Interviewer: The target is a putative Se/S carrier protein-like domain-containing protein from Bacillota: MTYIATFFSHFGAIRYKKLCEQAGYAAKTMPVPRTLSSSCGTCVRCEGGYVAPTGVCAQEVDRIAEVRDGGYVFIYASEEA

The starting nanobody, numbered sequentially along its chain, is: QVQLVESGGGSVQAGGSLRLSCAASGSISSIYDVAWFRQAPGKGREGVAVIDSGPYIADAVKGRFTISQDNAKNTLYLQMNSLKPEDTAMYYCAAAERDKDGLVYLVPREFAYWGQGTQVTVSS

Structure prediction before any mutation:
């Protein structure tokens, strides 16, 4: 399973990548795909499973989508607009 | 404006099956993403499944639940098989206007129209 997380700032990407790695998943930063809007141009791609944002990470994560054929299904969105 | 009414909830033993229905007051197939959510006591609403051009099933119920719709009857279905006690929740049907860029959401705040819910209780 592949997930892409977007963020309000680059610091969020750094933190969330580490959270994914601590959960045992492969994670990398990359440019946000054209079809997604983001305050930060960097996203995190996490392979293996979904990691719910917690603590300080929850303040930085904008949205998280599951990647599927032909698109994205968003399963998390921050309460912040 | 669309009105949604859920039905088909009830009590079953673990391993059992239920089929939930969601009747809509208008055509839902081309304008709306339609989804099932659930809420267990003391928890937030959790996405279960959404259908747009095809079905998406959340990981927690993948392989056990399926989502479908009958456009002639303006009805959305959730077939629930191999039910577990952790599936106990109030199940809600919800609709959102489709995103112009084709993005699909299974997040409660993106849905403007909600049914009243139908209770599903799974005993061990």
């Amino acid at each position: 399973m592949t997930y892409i997380a977007t963020f309000f700032s680059h610091f969020g990407a750094i933190r969330y990548k580490k959270l994914c790695e601590q959960a045992g998943y492969a994670a990398k930063t990359m440019p946000v795909p054209r079809t997604l809007s983001s305050s930060c141009g960097t996203c995190v791609r996490c392979e293996g499973g979904y990691v719910a944002p917690t603590g300080v990470c929850a303040q930085e994560v904008d949205r998280i989508a599951e990647v599927r054929d032909g698109g994205y299904v968003f399963i998390y969105a921050s309460e912040e607009a | 404006q669309v009105q949604l009414v859920e039905s088909g909830g009830g009590s079953v033993q673990a391993g059992g099956s239920l089929r939930l229905s969601c009747a809509a007051s208008g055509s839902i197939s081309s304008i709306y993403d339609v989804a099932w959510f659930r809420q267990a006591p003391g928890k937030g609403r959790e996405g279960v499944a959404v259908i747009d051009s095809g079905p998406y099933i959340a990981d927690a119920v993948k392989g056990r639940f399926t989502i479908s719709q009958d456009n002639a009857k303006n009805t959305l279905y959730l077939q629930m098989n191999s039910l577990k006690p952790e599936d106990t929740a109030m199940y809600y049907c919800a609709a959102a206007e489709r995103d112009k860029d084709g993005l699909v959401y299974l997040v409660p705040r993106e849905f403007a129209y909600w049914g009243q819910g139908t209770q599903v209780t799974v005993s061990s």

Designer: All structures and binding effects here come from computed predictions, not laboratory measurements.

Interviewer: The first candidate is L103K. Is it predicted to lose or gain affinity against the starting design, our reference?

Designer: It loses predicted affinity. Leu103, in the binder's CDR3 loop, rests against the target's Phe74. With lysine, no reliable complex emerges, plausibly because a charged tip suits an aromatic surface poorly.

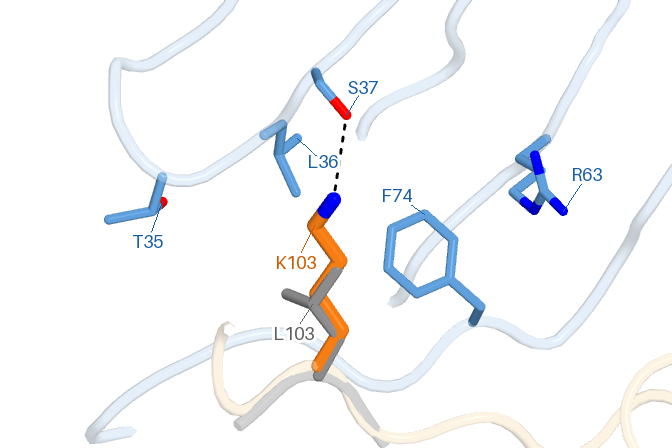
L103K near target Leu36, Arg63 and Phe74, with the old side chain gray, the new one orange and target residues blue. Throughout, dashed lines are the polar contacts of just the one model drawn; the text follows the consensus of the predictions, so the two can differ.

Interviewer: Which way does V107M shift predicted affinity?

Designer: Neither way, so valine stays. This CDR3 residue lies against the target's Ile75 and Tyr76. The longer methionine keeps both contacts and reaches Ala77, with no evident benefit.

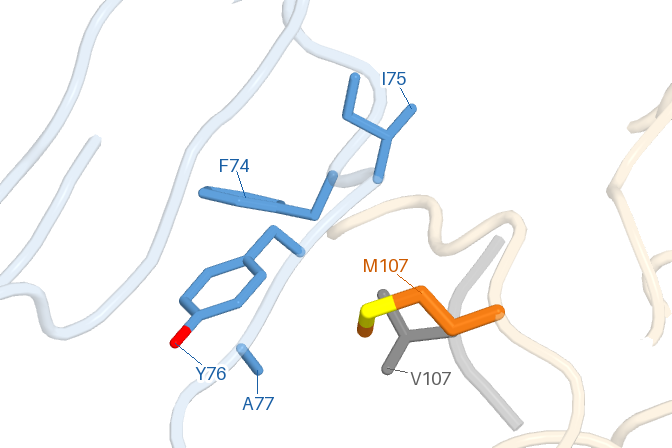
V107M beside target Ile75, Tyr76 and Ala77.

Interviewer: Is L103V predicted to be the better binder?

Designer: No, it is predicted to be far worse, with no dependable placement on the target. Valine is hydrophobic too, but shorter and branched near the backbone, so it may not reach the target's Phe74 as leucine does.

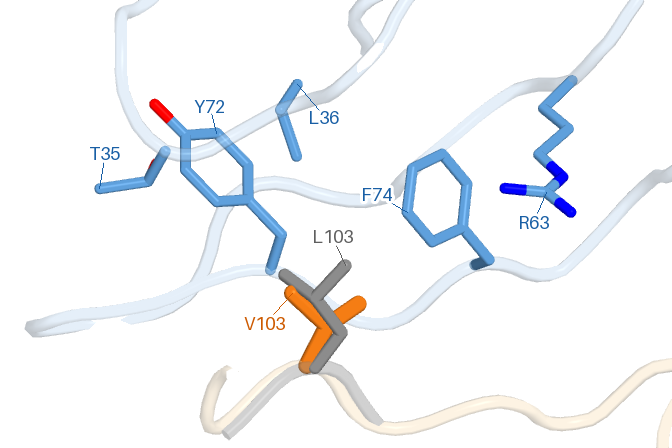
L103V near target Leu36, Tyr72 and Phe74.

Interviewer: I need something at least as good as the reference. Does V104L clear that bar?

Designer: Yes, it matches it in the prediction, though without displacing it. Either residue at this CDR3 position touches the target's Val73 and hydrogen-bonds to Phe74, backbone to backbone, a bond that needs no particular side chain. Elsewhere, the binder's Asp59 loses contact with the target's Met1.

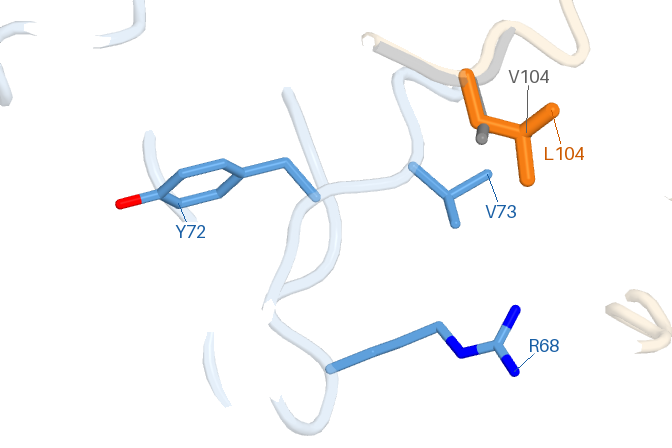
V104L beside target Tyr72 and Val73.

Interviewer: Does V104D with R109I lose or gain affinity?

Designer: It loses a great deal of predicted affinity, and the binding mode becomes uncertain. Aspartate would put a charge against the target's hydrophobic Val73. Isoleucine, further along CDR3, has no polar side chain to replace Arg109's hydrogen bond to the target's Ser78 backbone. Either edit could be responsible.

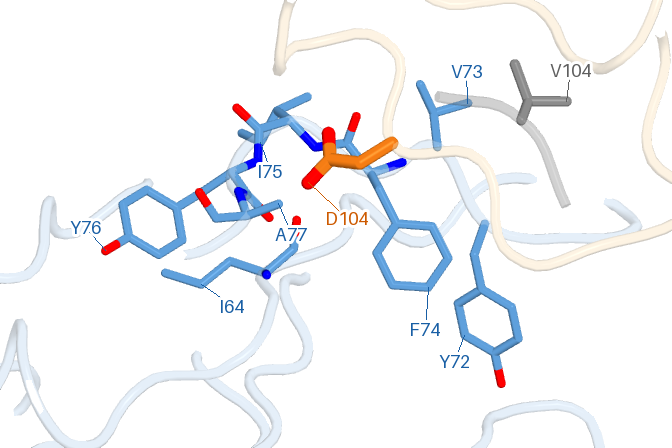
V104D, laid onto the earlier design's pose, near target Tyr72, Val73 and Phe74.

Interviewer: In which direction do D52H and G54K, both in CDR2, move affinity?

Designer: Neither; it is likely unchanged, and the reference stands. His52 gives up the aspartate's salt bridge to the target's Arg68. Gly54 only grazes that arginine, and Lys54 only grazes the target's Asp69. The salt bridge may be dispensable, although the paired edits could mask each other.

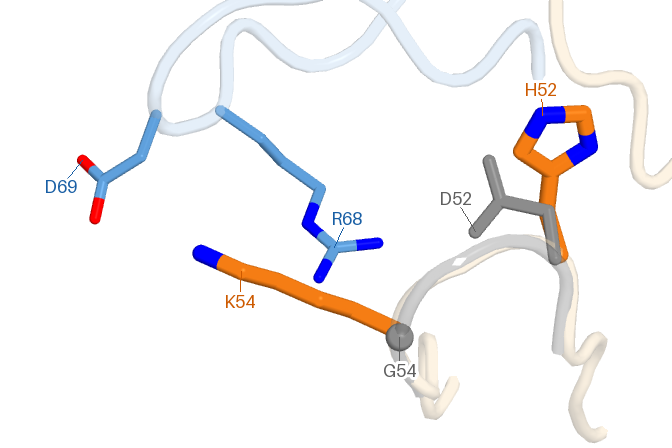
D52H and G54K near target Arg68 and Asp69.

Interviewer: Do Y56F and L106I together make a better binder?

Designer: No, the prediction is worse, with no trustworthy pose. Tyr56 in CDR2 hydrogen-bonds to the target's Glu66 and lies against Glu66, Arg68 and Val73; phenylalanine lacks its hydroxyl. Leu106 in CDR3 makes a backbone hydrogen bond with the target's Phe74, which isoleucine's branching might disturb. I can't separate the two effects.

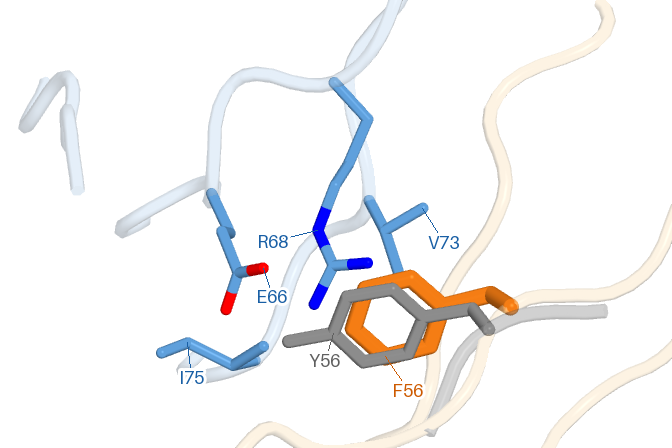
Y56F beside target Glu66, Arg68 and Val73.

Interviewer: Does D59E with L103V at least equal the reference?

Designer: No, it is predicted to fall far short, and the complex is unresolved. Asp59 in CDR2 touches the target's Met1, hydrogen-bonds to Tyr3 and sits near the similarly charged Glu66. Glutamate keeps that charge on a longer arm. But L103V alone already does comparable damage, so this says little about D59E.

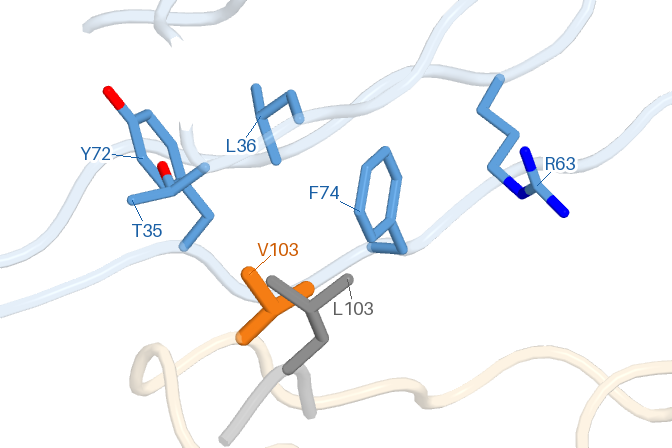
L103V near target Leu36, Arg63 and Phe74.

Interviewer: Is affinity lost or gained with E110D?

Designer: Predicted affinity is gained, and this becomes the reference. Glu110 in CDR3 has no lasting target contact, whereas the shorter aspartate forms a salt bridge with the target's Arg63. The binder's Tyr105 now rests against that arginine instead of hydrogen-bonding to it. Leu103 also reaches the target's Leu36, and Val104 adds a backbone hydrogen bond with the target's Tyr72. I infer that a better-placed charge helps seat the whole loop.

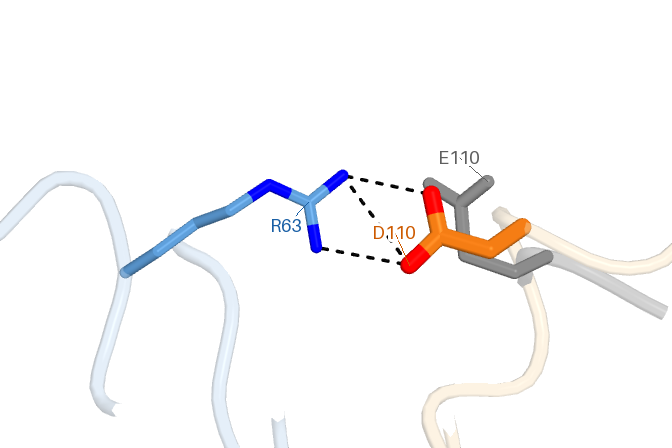
E110D beside target Arg63.

Interviewer: Where does D52T send predicted affinity?

Designer: It stays about level, so the edit is not kept. Threonine loses the salt bridge to the target's Arg68 and makes no stable replacement contact. As a single edit, this is cleaner evidence that the bridge contributes little, perhaps because water competes well for those charges.

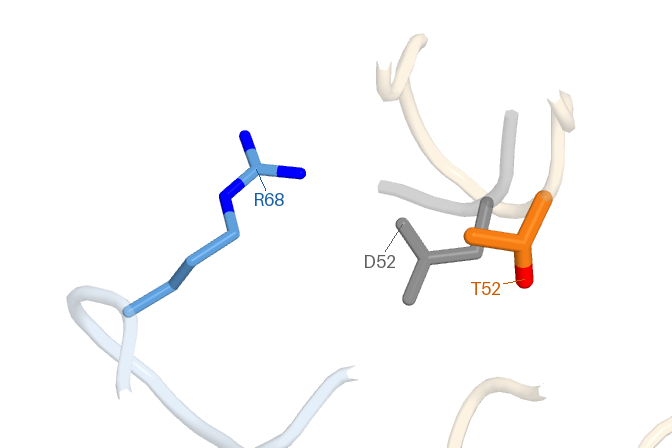
D52T near target Arg68.

Interviewer: Is G102L expected to bind better?

Designer: No, it is expected to bind worse. Gly102 in CDR3 has no persistent target contact, while leucine touches the target's Gly70 and makes a backbone hydrogen bond with Tyr72. Those additions don't explain the loss. Possibly the loop needs a backbone shape that glycine adopts more easily.

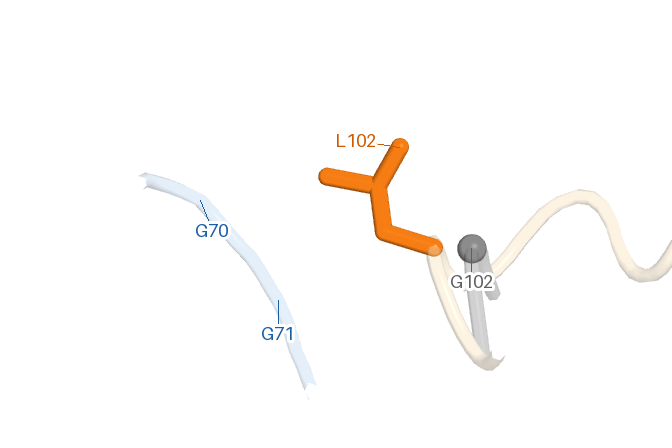
G102L beside target Gly70 and Gly71.

Interviewer: Does S53T hold up against the reference?

Designer: Yes, it is a predicted match, and serine stays. Neither residue at this CDR2 position engages the target consistently, so the extra methyl group seems to have little to act on.

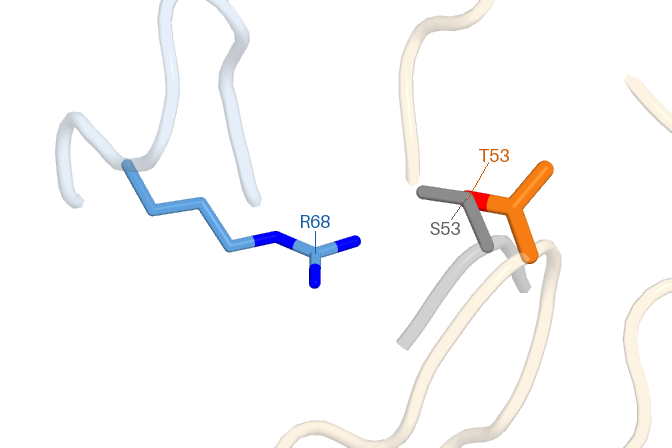
S53T near target Arg68.

Interviewer: Does D52G with R109K cost affinity or add it?

Designer: It adds predicted affinity, and both edits join E110D in the reference. Glycine drops the salt bridge to the target's Arg68. Lys109 behaves like the arginine it replaces, touching the target's Ala77, hydrogen-bonding to the Ser78 backbone and sitting near the positive Arg63. The contacts don't account for the gain, and neither edit can take sole credit.

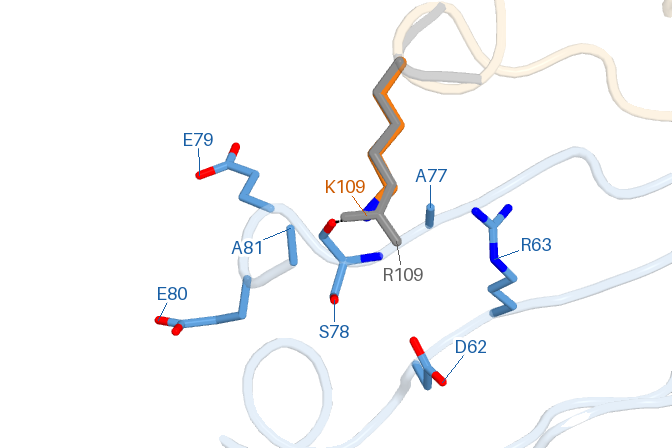
R109K near target Arg63, Ala77 and Ser78.

Interviewer: Which direction do you predict for Y105W?

Designer: Sharply downward; affinity likely drops a long way. Tyr105 in CDR3 fits against the target's Arg63 and Phe74, and with tryptophan no convincing complex forms. The larger double ring may crowd the spot where the binder's Asp110 also meets that arginine.

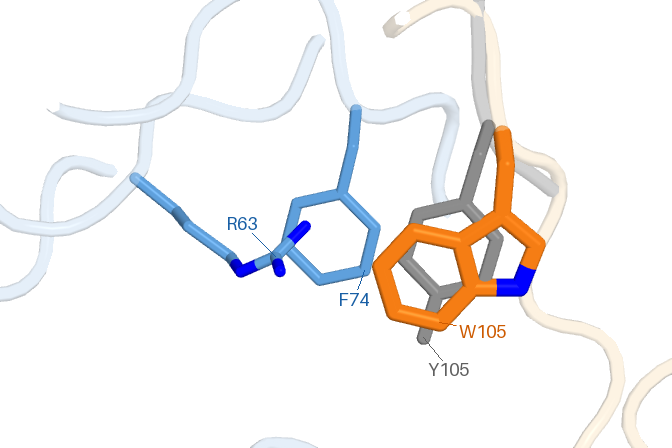
Y105W beside target Arg63 and Phe74.

Interviewer: Would A96R be the better binder?

Designer: Yes, it is predicted better and is carried into the reference. Neither alanine nor arginine, here at the start of CDR3, keeps a contact with the target. An indirect effect on loop shape or overall charge is possible, but that is conjecture.

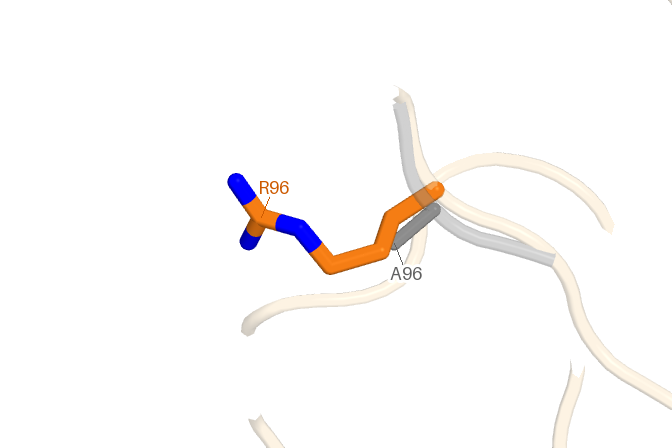
A96R, with no target residue close enough to be drawn.

Interviewer: Does Y56K meet the standard of that reference?

Designer: No, it falls far below it in the prediction, with no settled binding position. Tyr56 hydrogen-bonds to the target's Glu66 and covers Glu66, Arg68, Val73 and Ile75. Lysine could in principle pair with the glutamate, but it removes the broad ring and brings positive charge near Arg68. This mixed patch seems to suit a ring with a polar tip.

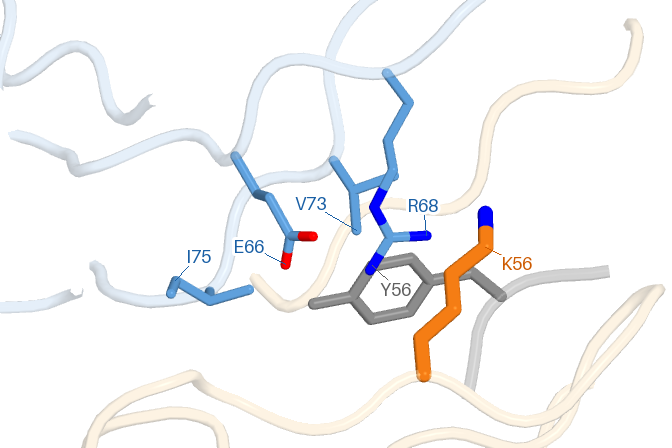
Y56K near target Glu66, Arg68, Val73 and Ile75.

Interviewer: Does D110E, restoring the original glutamate, lose or gain affinity?

Designer: It loses heavily in predicted affinity, so aspartate stays. The salt bridge to the target's Arg63 disappears, and glutamate merely brushes Ala77. The binder's Tyr105 returns to hydrogen-bonding with that arginine instead of lying against it, and Leu103 loses the target's Tyr72. The binder's Lys109 shifts away from Arg63 to touch the target's Glu79, which evidently doesn't compensate. With charge unchanged, side-chain length appears decisive.

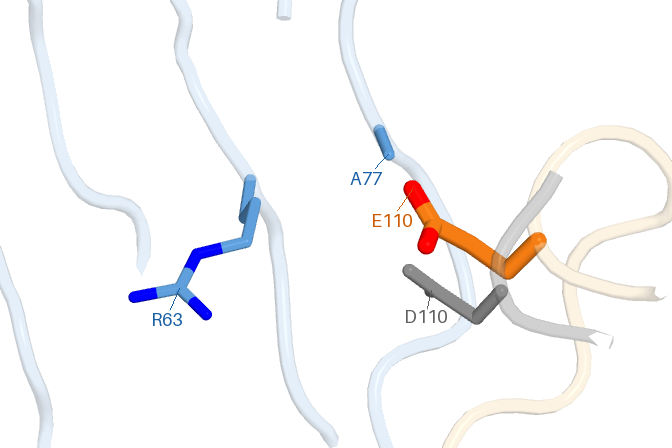
D110E near target Arg63 and Ala77.

Interviewer: How does L106W move predicted affinity?

Designer: Steeply downward, and the model cannot place the binder reliably. Leu106 binds through its backbone, to the target's Phe74. Tryptophan has the same backbone atoms, so I suspect its bulk keeps the two chains from lining up.

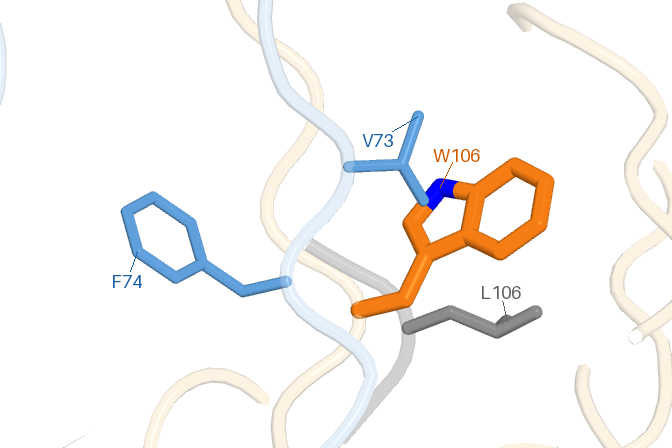
L106W beside target Val73 and Phe74.

Interviewer: Is S53D with G54S predicted to be better?

Designer: No, it is predicted comparable, and neither edit is kept. Position 53 stays out of steady contact. Ser54 gains a hydrogen bond to the target's Arg68, where glycine has no lasting contact in the reference. Again, a polar link to this arginine seems to matter little.

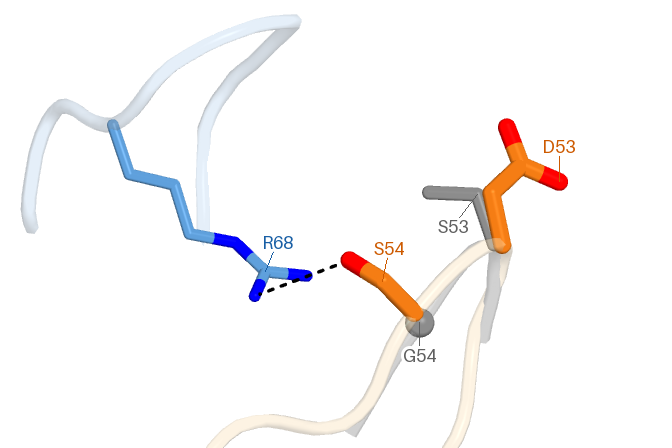
S53D and G54S near target Arg68.

Interviewer: Which design is best overall?

Designer: The one carrying D52G, A96R, R109K and E110D. It is predicted to bind far better than the start, with a confidently modelled interface: QVQLVESGGGSVQAGGSLRLSCAASGSISSIYDVAWFRQAPGKGREGVAVIGSGPYIADAVKGRFTISQDNAKNTLYLQMNSLKPEDTAMYYCAARERDKDGLVYLVPKDFAYWGQGTQVTVSS

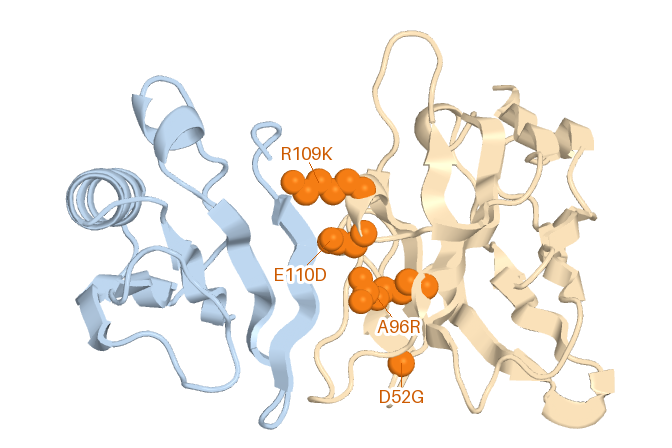
The whole final complex, with the target pale blue, the binder pale orange and side chains that differ from the start as orange spheres.

Interviewer: What does this target want from a binder?

Designer: The predictions favor a CDR3 running along the target's strand from Tyr72 to Ala77, held by backbone hydrogen bonds from binder positions 104 and 106. They favor leucine at 103 against the target's Leu36, Tyr72 and Phe74, and tyrosine at 105 against Arg63 and Phe74. Moderate hydrophobic residues suit the neighbors: valine or leucine at 104, leucine at 106, and valine or methionine at 107.

For polar contacts, they favor aspartate at 110 to pair with the target's Arg63, lysine or arginine at 109 to reach the Ser78 backbone, and tyrosine at 56 over the Glu66 patch. Arginine at 96 is favored for unclear reasons, while positions 52 to 54 look tolerant.

They argue against leucine replacing the binder's Gly102, lysine or valine at 103, tryptophan at 105 or 106, lysine at 56 and glutamate at 110. On this target, precise fit along the strand and at Arg63 appears to count for more than added bulk or extra contacts.